# Side-chain replacements in a nanobody directed at a Bacillota response regulator

The target was a response regulator transcription factor from Bacillota, possibly a single domain of the protein. The site was a largely helical surface with adjoining loops.

Target sequence: MKNDESITFTTNERKFVNKLFYIDKIKNNSNKEILSKREKEVLQVLSQGLSNKEIAENLNISLATVKTHIIKIYSKLNVSSRVQAVEKAKKLSLL

Starting nanobody (VHH): EVQLLESGGGLVQPGGSLRLSCAASGRTISDYVMAWFRQAPGKERELVSEILLDGITKYADSVKGRFTISRDNSKNTLYLQMNSLKPEDTAVYYCNALDYGDTEIVEYWGQGTLVTVSS

In silico complex, binder last:
């Protein structure tokens, strides 16, 4: 029907990618930062509405590197869109 | 937009090997999280393996040590080497590409290639 229904973004497929950065319970017991320094920089610029290409130019890194950071950010925040990422980041006081 | 075409499926005896290929066109696979999924009759599609943009690979527990995902950017092709095949590996295998776009994640699928491991 659509882009392969809910299974595409909320099933084992998405959890496998998100599993790389599963830190929910570890975060509750740790003083360590959820996001790396570079991930925070990407998140900040992402929240300003820049495209991935514009983020790459702004931070002087490749588009592939931006996407790698975005993958990690989305996984660590357990989100699947930019809007969700920004909303979750505000709730966690990362912005 | 990327188009994905799987090949290499077939009938194989338990303990045998197959190598699946996923030829991509339209876009370079280095821009995507690439993955193999499989779906056995009457079951949900499940993630088998993935390779991230930076080359990190991950495997489902059921295939670790037996399957190897790889890509060849010069041929724009994703591979799955399947060794020590078991009847429970019988499924349609799908190539998958995820683009982490500007607003949302966009997902692309191939049409699948059938792997049958006869007992």
């Amino acid at each position: 029907m659509k882009n392969d229904e809910s299974i595409t973004f909320t099933t084992n497929e998405r959890k496998f990618v998100n599993k790389l950065f599963y830190i929910d319970k570890i975060k509750n017991n740790s003083n360590k930062e959820i996001l790396s320094k570079r991930e925070k920089e990407v998140l900040q610029v992402l929240s300003q509405g820049l495209s991935n290409k514009e983020i790459a130019e702004n931070l002087n890194i490749s588009l592939a590197t931006v996407k790698t950071h975005i993958i990690k950010i989305y996984s660590k925040l357990n989100v699947s869109s930019r809007v969700q990422a920004v909303e979750k980041a505000k709730k966690l006081s990362l912005l | 937009e990327v188009q994905l075409l799987e090949s290499g499926g077939g009938l194989v005896q338990p303990g045998g090997s197959l190598r699946l290929s996923c030829a991509a066109s339209g876009r370079t696979i280095s821009d995507y999280v690439m993955a193999w999924f499989r779906q056995a009759p009457g079951k949900e599609r499940e993630l088998v393996s993935e390779i991230l943009l930076d080359g990190i690979t991950k495997y489902a527990d059921s295939v670790k040590g037996r399957f190897t995902i790889s890509r060849d950017n010069s041929k724009n092709t994703l591979y799955l080497q399947m060794n020590s095949l078991k009847p429970e590996d019988t499924a349609v295998y799908y190539c998958n590409a995820l683009d982490y776009g500007d607003t949302e994640i966009v997902e692309y699928w191939g049409q699948g290639t059938l792997v049958t491991v006869s007992s």

All structures and binding effects were computed rather than measured. Residues were numbered sequentially along each chain, not by an antibody scheme. Each design was made from, and compared with, the best one so far, termed the parent sequence.

## The CDR3 and CDR2 loops

When the CDR3 replacements L98F and I105L were modeled, the complex was strongly destabilized. Binder Leu98 had rested against target Arg14, and Ile105 against target Tyr74 and Ser80. The variant had no reliable pose, so the effects of added bulk and altered branching could not be traced.

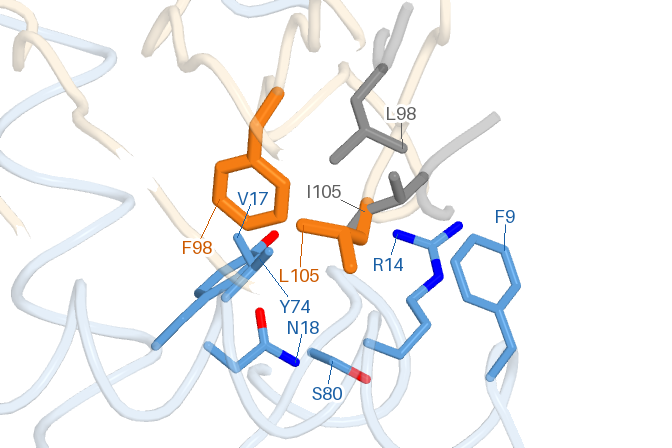
I105L and L98F near target Arg14, Tyr74 and Ser80, with old side chains gray, new ones orange and target residues blue. Only one of the repeated predictions is pictured each time, with dashes for its possible hydrogen bonds; some don't hold up in repeat predictions, and the text doesn't count them.

Y100F, T103D and I105L, applied together, yielded a much looser predicted binder with no dependable pose. Binder Tyr100 had packed against target Ile70, Ile71 and Tyr74, while Thr103 had formed a main-chain hydrogen bond with target Arg82. The lost hydroxyl, added charge or reshaped Ile105 could each have disturbed the loop.

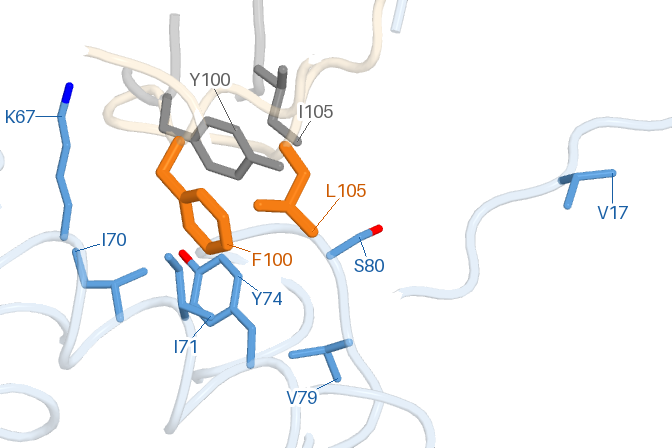
Y100F and I105L near target Ile70, Ile71 and Tyr74.

Variant D54K/T103S was predicted to be sharply affinity-lowering and could not be placed reliably. Binder Asp54 in CDR2 had only grazed target Thr68 and Lys72. Lysine may have been repelled by Lys72, or serine may have held the backbone less firmly against target Arg82.

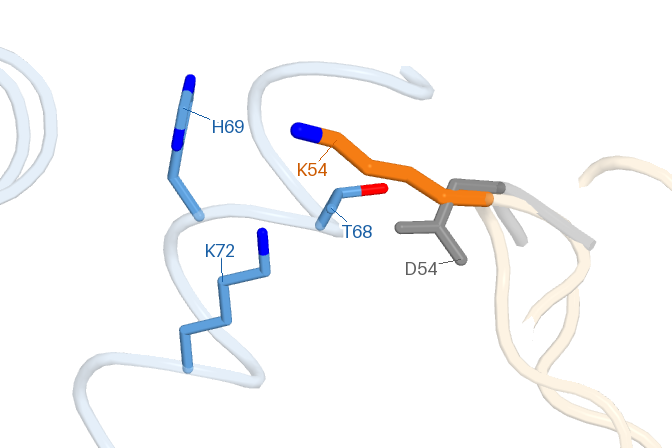
D54K, overlaid on the parent pose, near target Thr68, His69 and Lys72.

Modeling L53K, L98F and Y100F greatly destabilized the complex and left its geometry uncertain. Binder Leu53 had packed against target Ala64 and Lys67, so lysine risked charge repulsion there. Both phenylalanine replacements had also appeared in earlier unfavorable combinations.

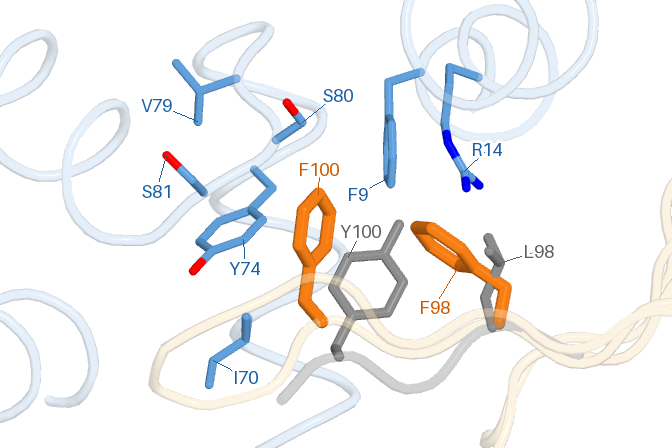
Y100F and L98F, overlaid on the parent pose, near target Arg14, Ile70 and Tyr74.

## The surface around target Phe16 and Phe21

Y59L in CDR2 and N96M in CDR3 yielded a tighter predicted binder, and both were carried forward. Neither original residue had a steady target contact, whereas Leu59 brushed target Phe21 and Met96 brushed target Phe16 and Leu20. The pose shifted: binder Leu98 left target Arg14, framework Phe37 and Arg45 met target Phe16, and Phe37 also reached Leu20. Broader burial of this hydrophobic patch plausibly explained the gain.

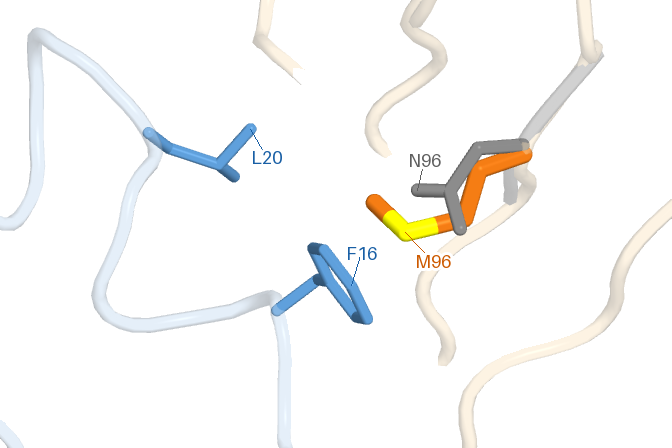
N96M near target Phe16 and Leu20, with the earlier binder overlaid on the variant's pose.

Variant D99Q/E107R was computed to lower affinity severely, with no credible pose. In CDR3, Asp99 had formed a salt bridge with target Lys67. Binder Glu107 had lain against target Lys15 and Phe16 and hydrogen-bonded to the backbone of Phe16 and Val17. Glutamine lacks the charge for that bridge, and arginine cannot accept such hydrogen bonds.

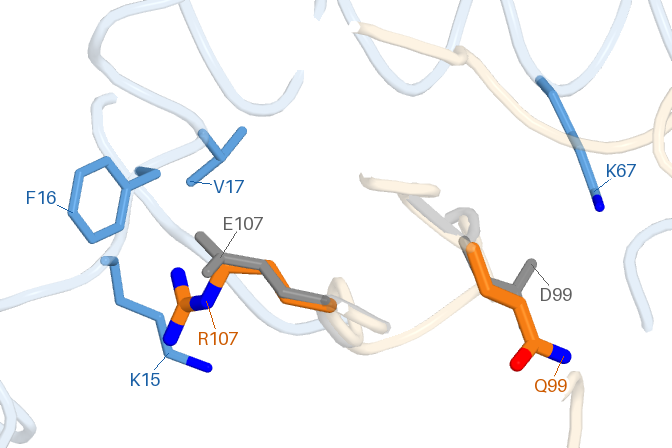
E107R and D99Q, overlaid on the parent pose, near target Lys15, Phe16, Val17 and Lys67.

When A35M in CDR1 and K58I in CDR2 were modeled, the complex was essentially unaffected, and neither was retained. Met35 packed against target Leu20, which alanine had only grazed, and Ile58 extended the contact with target Phe21 to Tyr22 and Lys25. These gains may have been offset, because binder Phe37 lost target Leu20 and Ile105 lost a main-chain hydrogen bond with target Ser80.

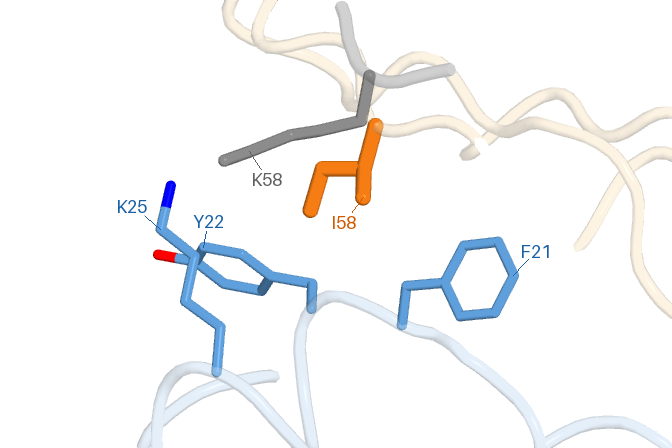
K58I near target Phe21, Tyr22 and Lys25.

L53M, L98W and D102L yielded a far looser predicted binder without a settled pose. Binder Asp102 in CDR3 had hydrogen-bonded to both the side chain and backbone of target Asn52, which a leucine side chain cannot do. Tryptophan may also have crowded target Val17, the partner of Leu98 in this parent, while methionine altered the shape facing target Ala64 and Lys67.

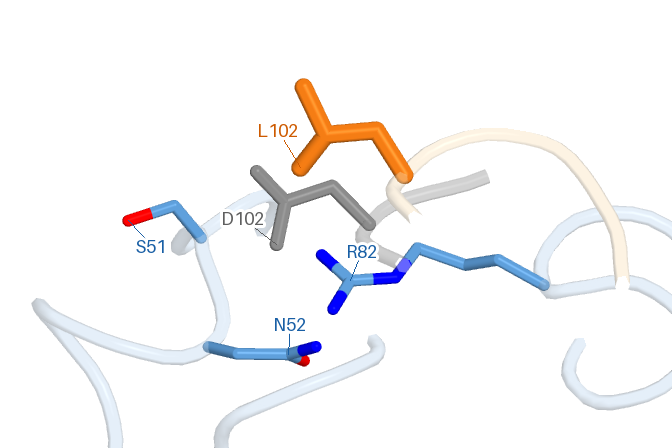
D102L, overlaid on the parent pose, near target Ser51, Asn52 and Arg82.

Variant K58R/E107L was predicted to lower affinity substantially, and its position was unresolved. Arginine kept a positive charge where binder Lys58 had met target Phe21. Leucine removed the Glu107 carboxylate, again suggesting that its hydrogen bonds to the target backbone mattered.

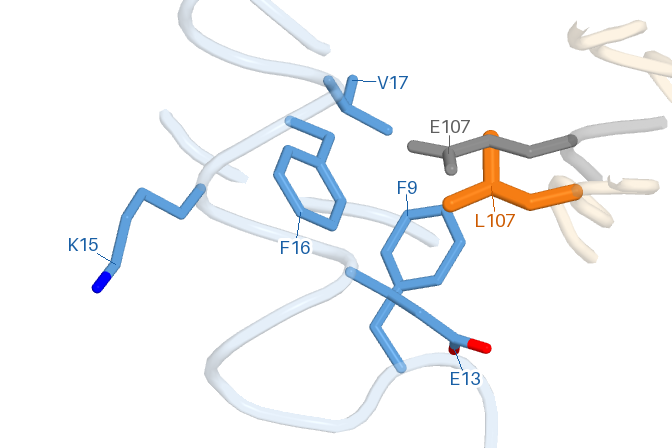
E107L near target Lys15, Phe16 and Val17.

## Contacts with target Tyr22, Asn52 and Lys67

In the model, L52D, Y100L and D102R heavily destabilized the complex, leaving no trustworthy pose. A charge replaced binder Leu52, the CDR2 residue against target Tyr22, and Tyr100 lost the ring that had covered target Ile70, Ile71 and Tyr74. The charge at binder position 102 was also reversed near target Arg82. Any of these could have been costly.

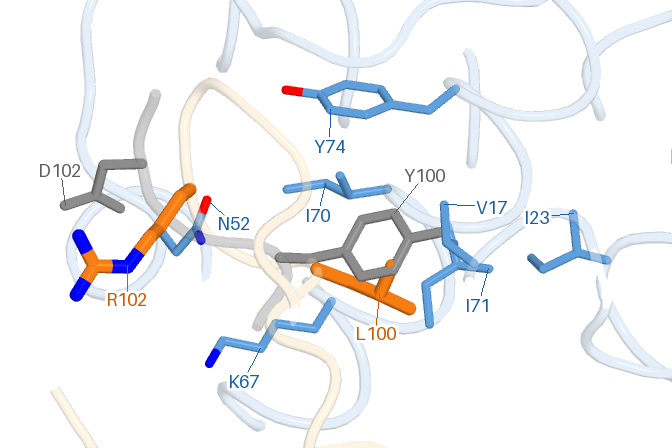
Y100L and D102R, overlaid on the parent pose, near target Asn52, Ile70, Ile71 and Tyr74.

Applying L52F and D102Y yielded a much looser predicted binder that could not be positioned with confidence. Rings replaced the leucine beside target Tyr22 and the aspartate beside target Ser51 and Asn52. As with leucine and arginine at position 102, the result suggested a need for a compact hydrogen-bond acceptor.

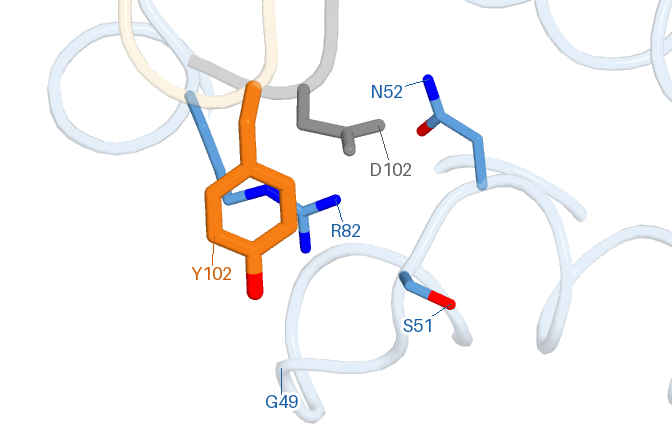
D102Y near target Ser51, Asn52 and Arg82.

Variant L53I/L59Y was predicted to be affinity-enhancing and became the parent sequence. Ile53 kept leucine's contacts with target Ala64 and Lys67, and the restored Tyr59 only brushed target Phe21, as Leu59 had. Binder Asp31 in CDR1 exchanged a backbone hydrogen bond to target Lys67 for packing and a salt bridge, which may have outweighed the separation of binder Phe37 from target Leu20.

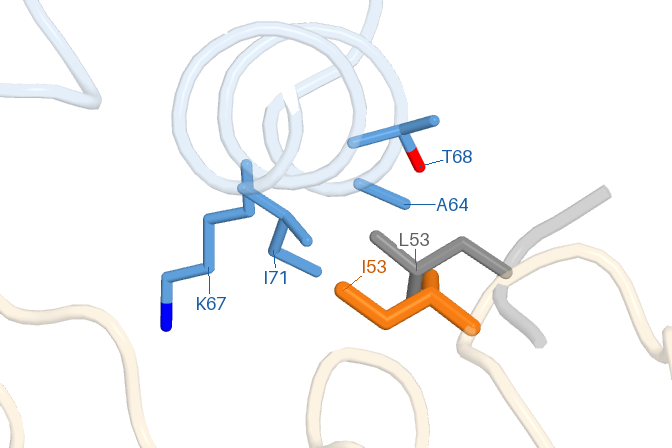
L53I near target Ala64, Lys67, Thr68 and Ile71.

When E50D and Y100V were modeled, the complex was destabilized and the pose shifted. Binder Glu50 in CDR2 had hydrogen-bonded to the backbone of target Phe21 and Tyr22, bonds that the shorter aspartate did not make. Val100 retained target Ile70 and Ile71 and touched Lys67, but lost Tyr74. Despite new CDR3 packing elsewhere, binder Asp31 and Asp99 lost their salt bridges to target Lys67.

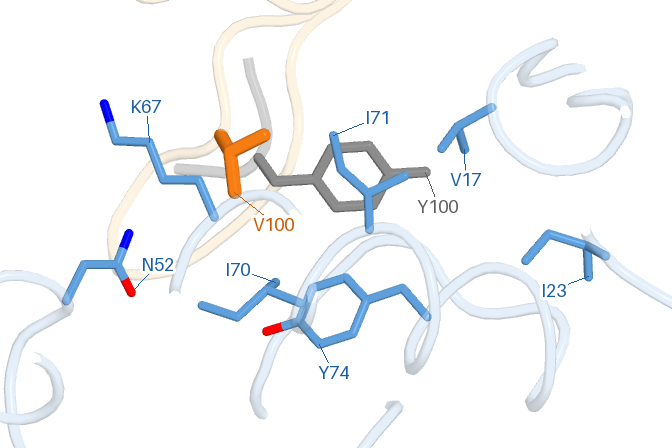
Y100V near target Lys67, Ile70, Ile71 and Tyr74.

## The interface rim and target Val17 to Tyr22

Y59R and Y108R yielded a far looser predicted binder. Local contacts did not explain this, since position 59 still only grazed target Phe21 and position 108 still had no steady partner. Some packing was gained elsewhere, but binder Asp99 lost its salt bridge to target Lys67, and Tyr100 its backbone hydrogen bond to target Asn52. Added positive charge may have suited this lysine-rich target poorly.

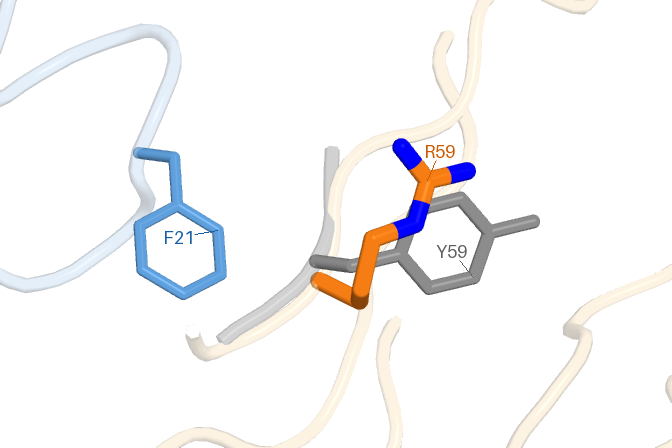
Y59R near target Phe21.

Variant E50D/G101D was computed to be strongly affinity-lowering. Asp50 again failed to hydrogen-bond to the target backbone, while Asp101 merely brushed target Asn52, as glycine had. Binder Asp102 gained a salt bridge to target Arg82, but Asp31 lost its bridge to target Lys67. Replacing glycine may also have strained CDR3.

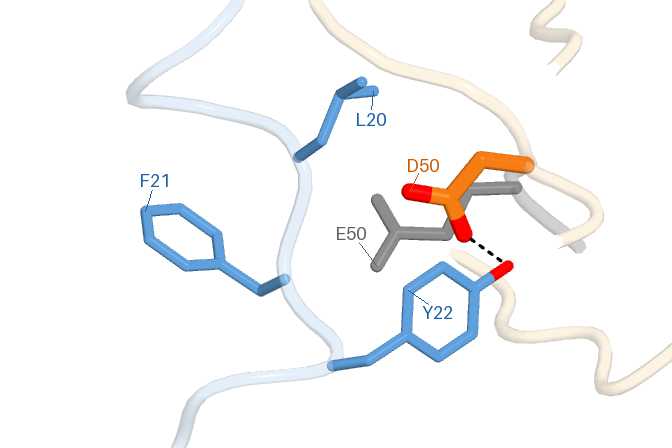
E50D near target Leu20, Phe21 and Tyr22.

Modeling Y32L, K58A and L98V stabilized the complex, and all were carried forward. Position 32 in CDR1 had no steady contact before or after. Ala58 kept the contact with target Phe21 while removing a positive charge near target Lys25, and Val98 kept target Val17 but relinquished Leu20. Relief of repulsion may have contributed, although K58I had also removed that charge, alongside A35M, without a net gain.

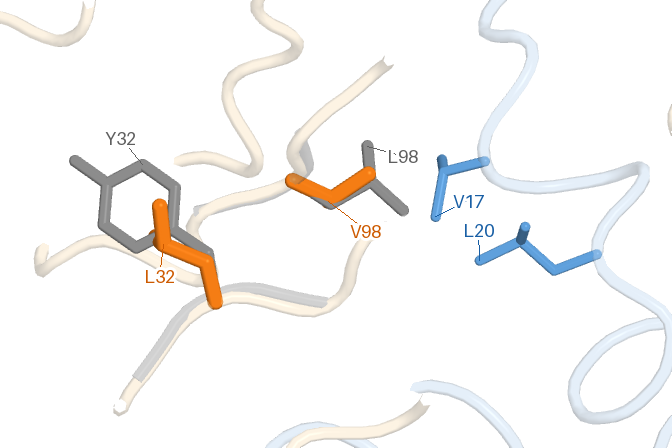
L98V and Y32L, shown with target Val17 and Leu20.

E50V and Y100W yielded a much looser predicted binder with no reliable pose. Valine could not reproduce the hydrogen bonds from binder Glu50 to the target backbone. Tryptophan may have been too large for the space Tyr100 had filled among target Val17, Ile70, Ile71 and Tyr74.

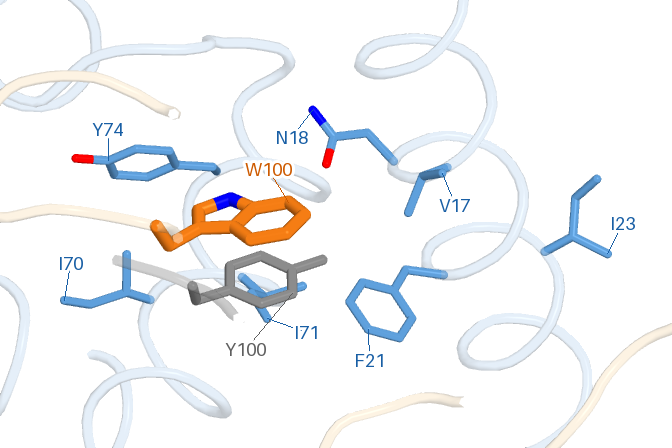
Y100W near target Val17, Ile70, Ile71 and Tyr74.

## The complete interface

The best design carried Y32L, L53I, K58A, N96M and L98V. It had a confidently modeled interface and was predicted to bind far better than the starting nanobody.

Final sequence: EVQLLESGGGLVQPGGSLRLSCAASGRTISDLVMAWFRQAPGKERELVSEILIDGITAYADSVKGRFTISRDNSKNTLYLQMNSLKPEDTAVYYCMAVDYGDTEIVEYWGQGTLVTVSS

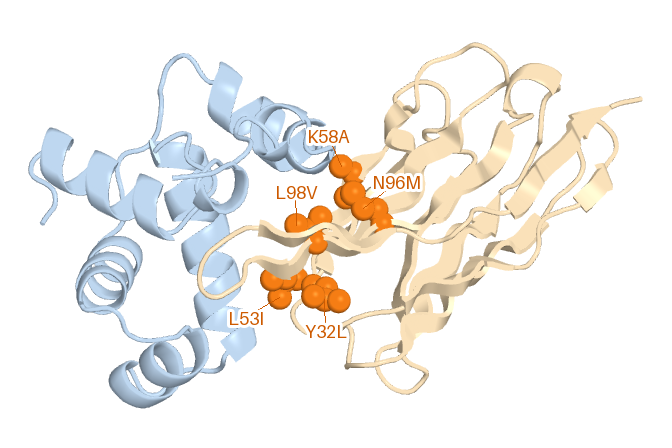
The final complex, with the target pale blue, the binder pale orange and side chains differing from the start as orange spheres.

Because replacements were always combined, individual preferences remained inferences. The predictions favored broad coverage of target Phe16, Leu20 and Phe21 by the binder framework (Phe37, Arg45, Leu47 and Trp109), with Met96 present. They also favored tyrosine at binder position 100 against target Val17, Ile70, Ile71 and Tyr74, and modest aliphatic residues nearby: Leu52, Ile53, Ala58, Val98 and Ile105.

Acidic binder residues supplied the polar anchors. Glu50 and Glu107 reached the target backbone, Asp102 engaged target Asn52, and Asp31 and Asp99 paired with target Lys67. Binder Gly101 and Thr103, the latter bonded through its backbone to target Arg82, were best left unchanged. The predictions disfavored designs that shortened Glu50, removed the acidic anchors, replaced Tyr100, put aromatic bulk at position 98 or introduced lysine or arginine.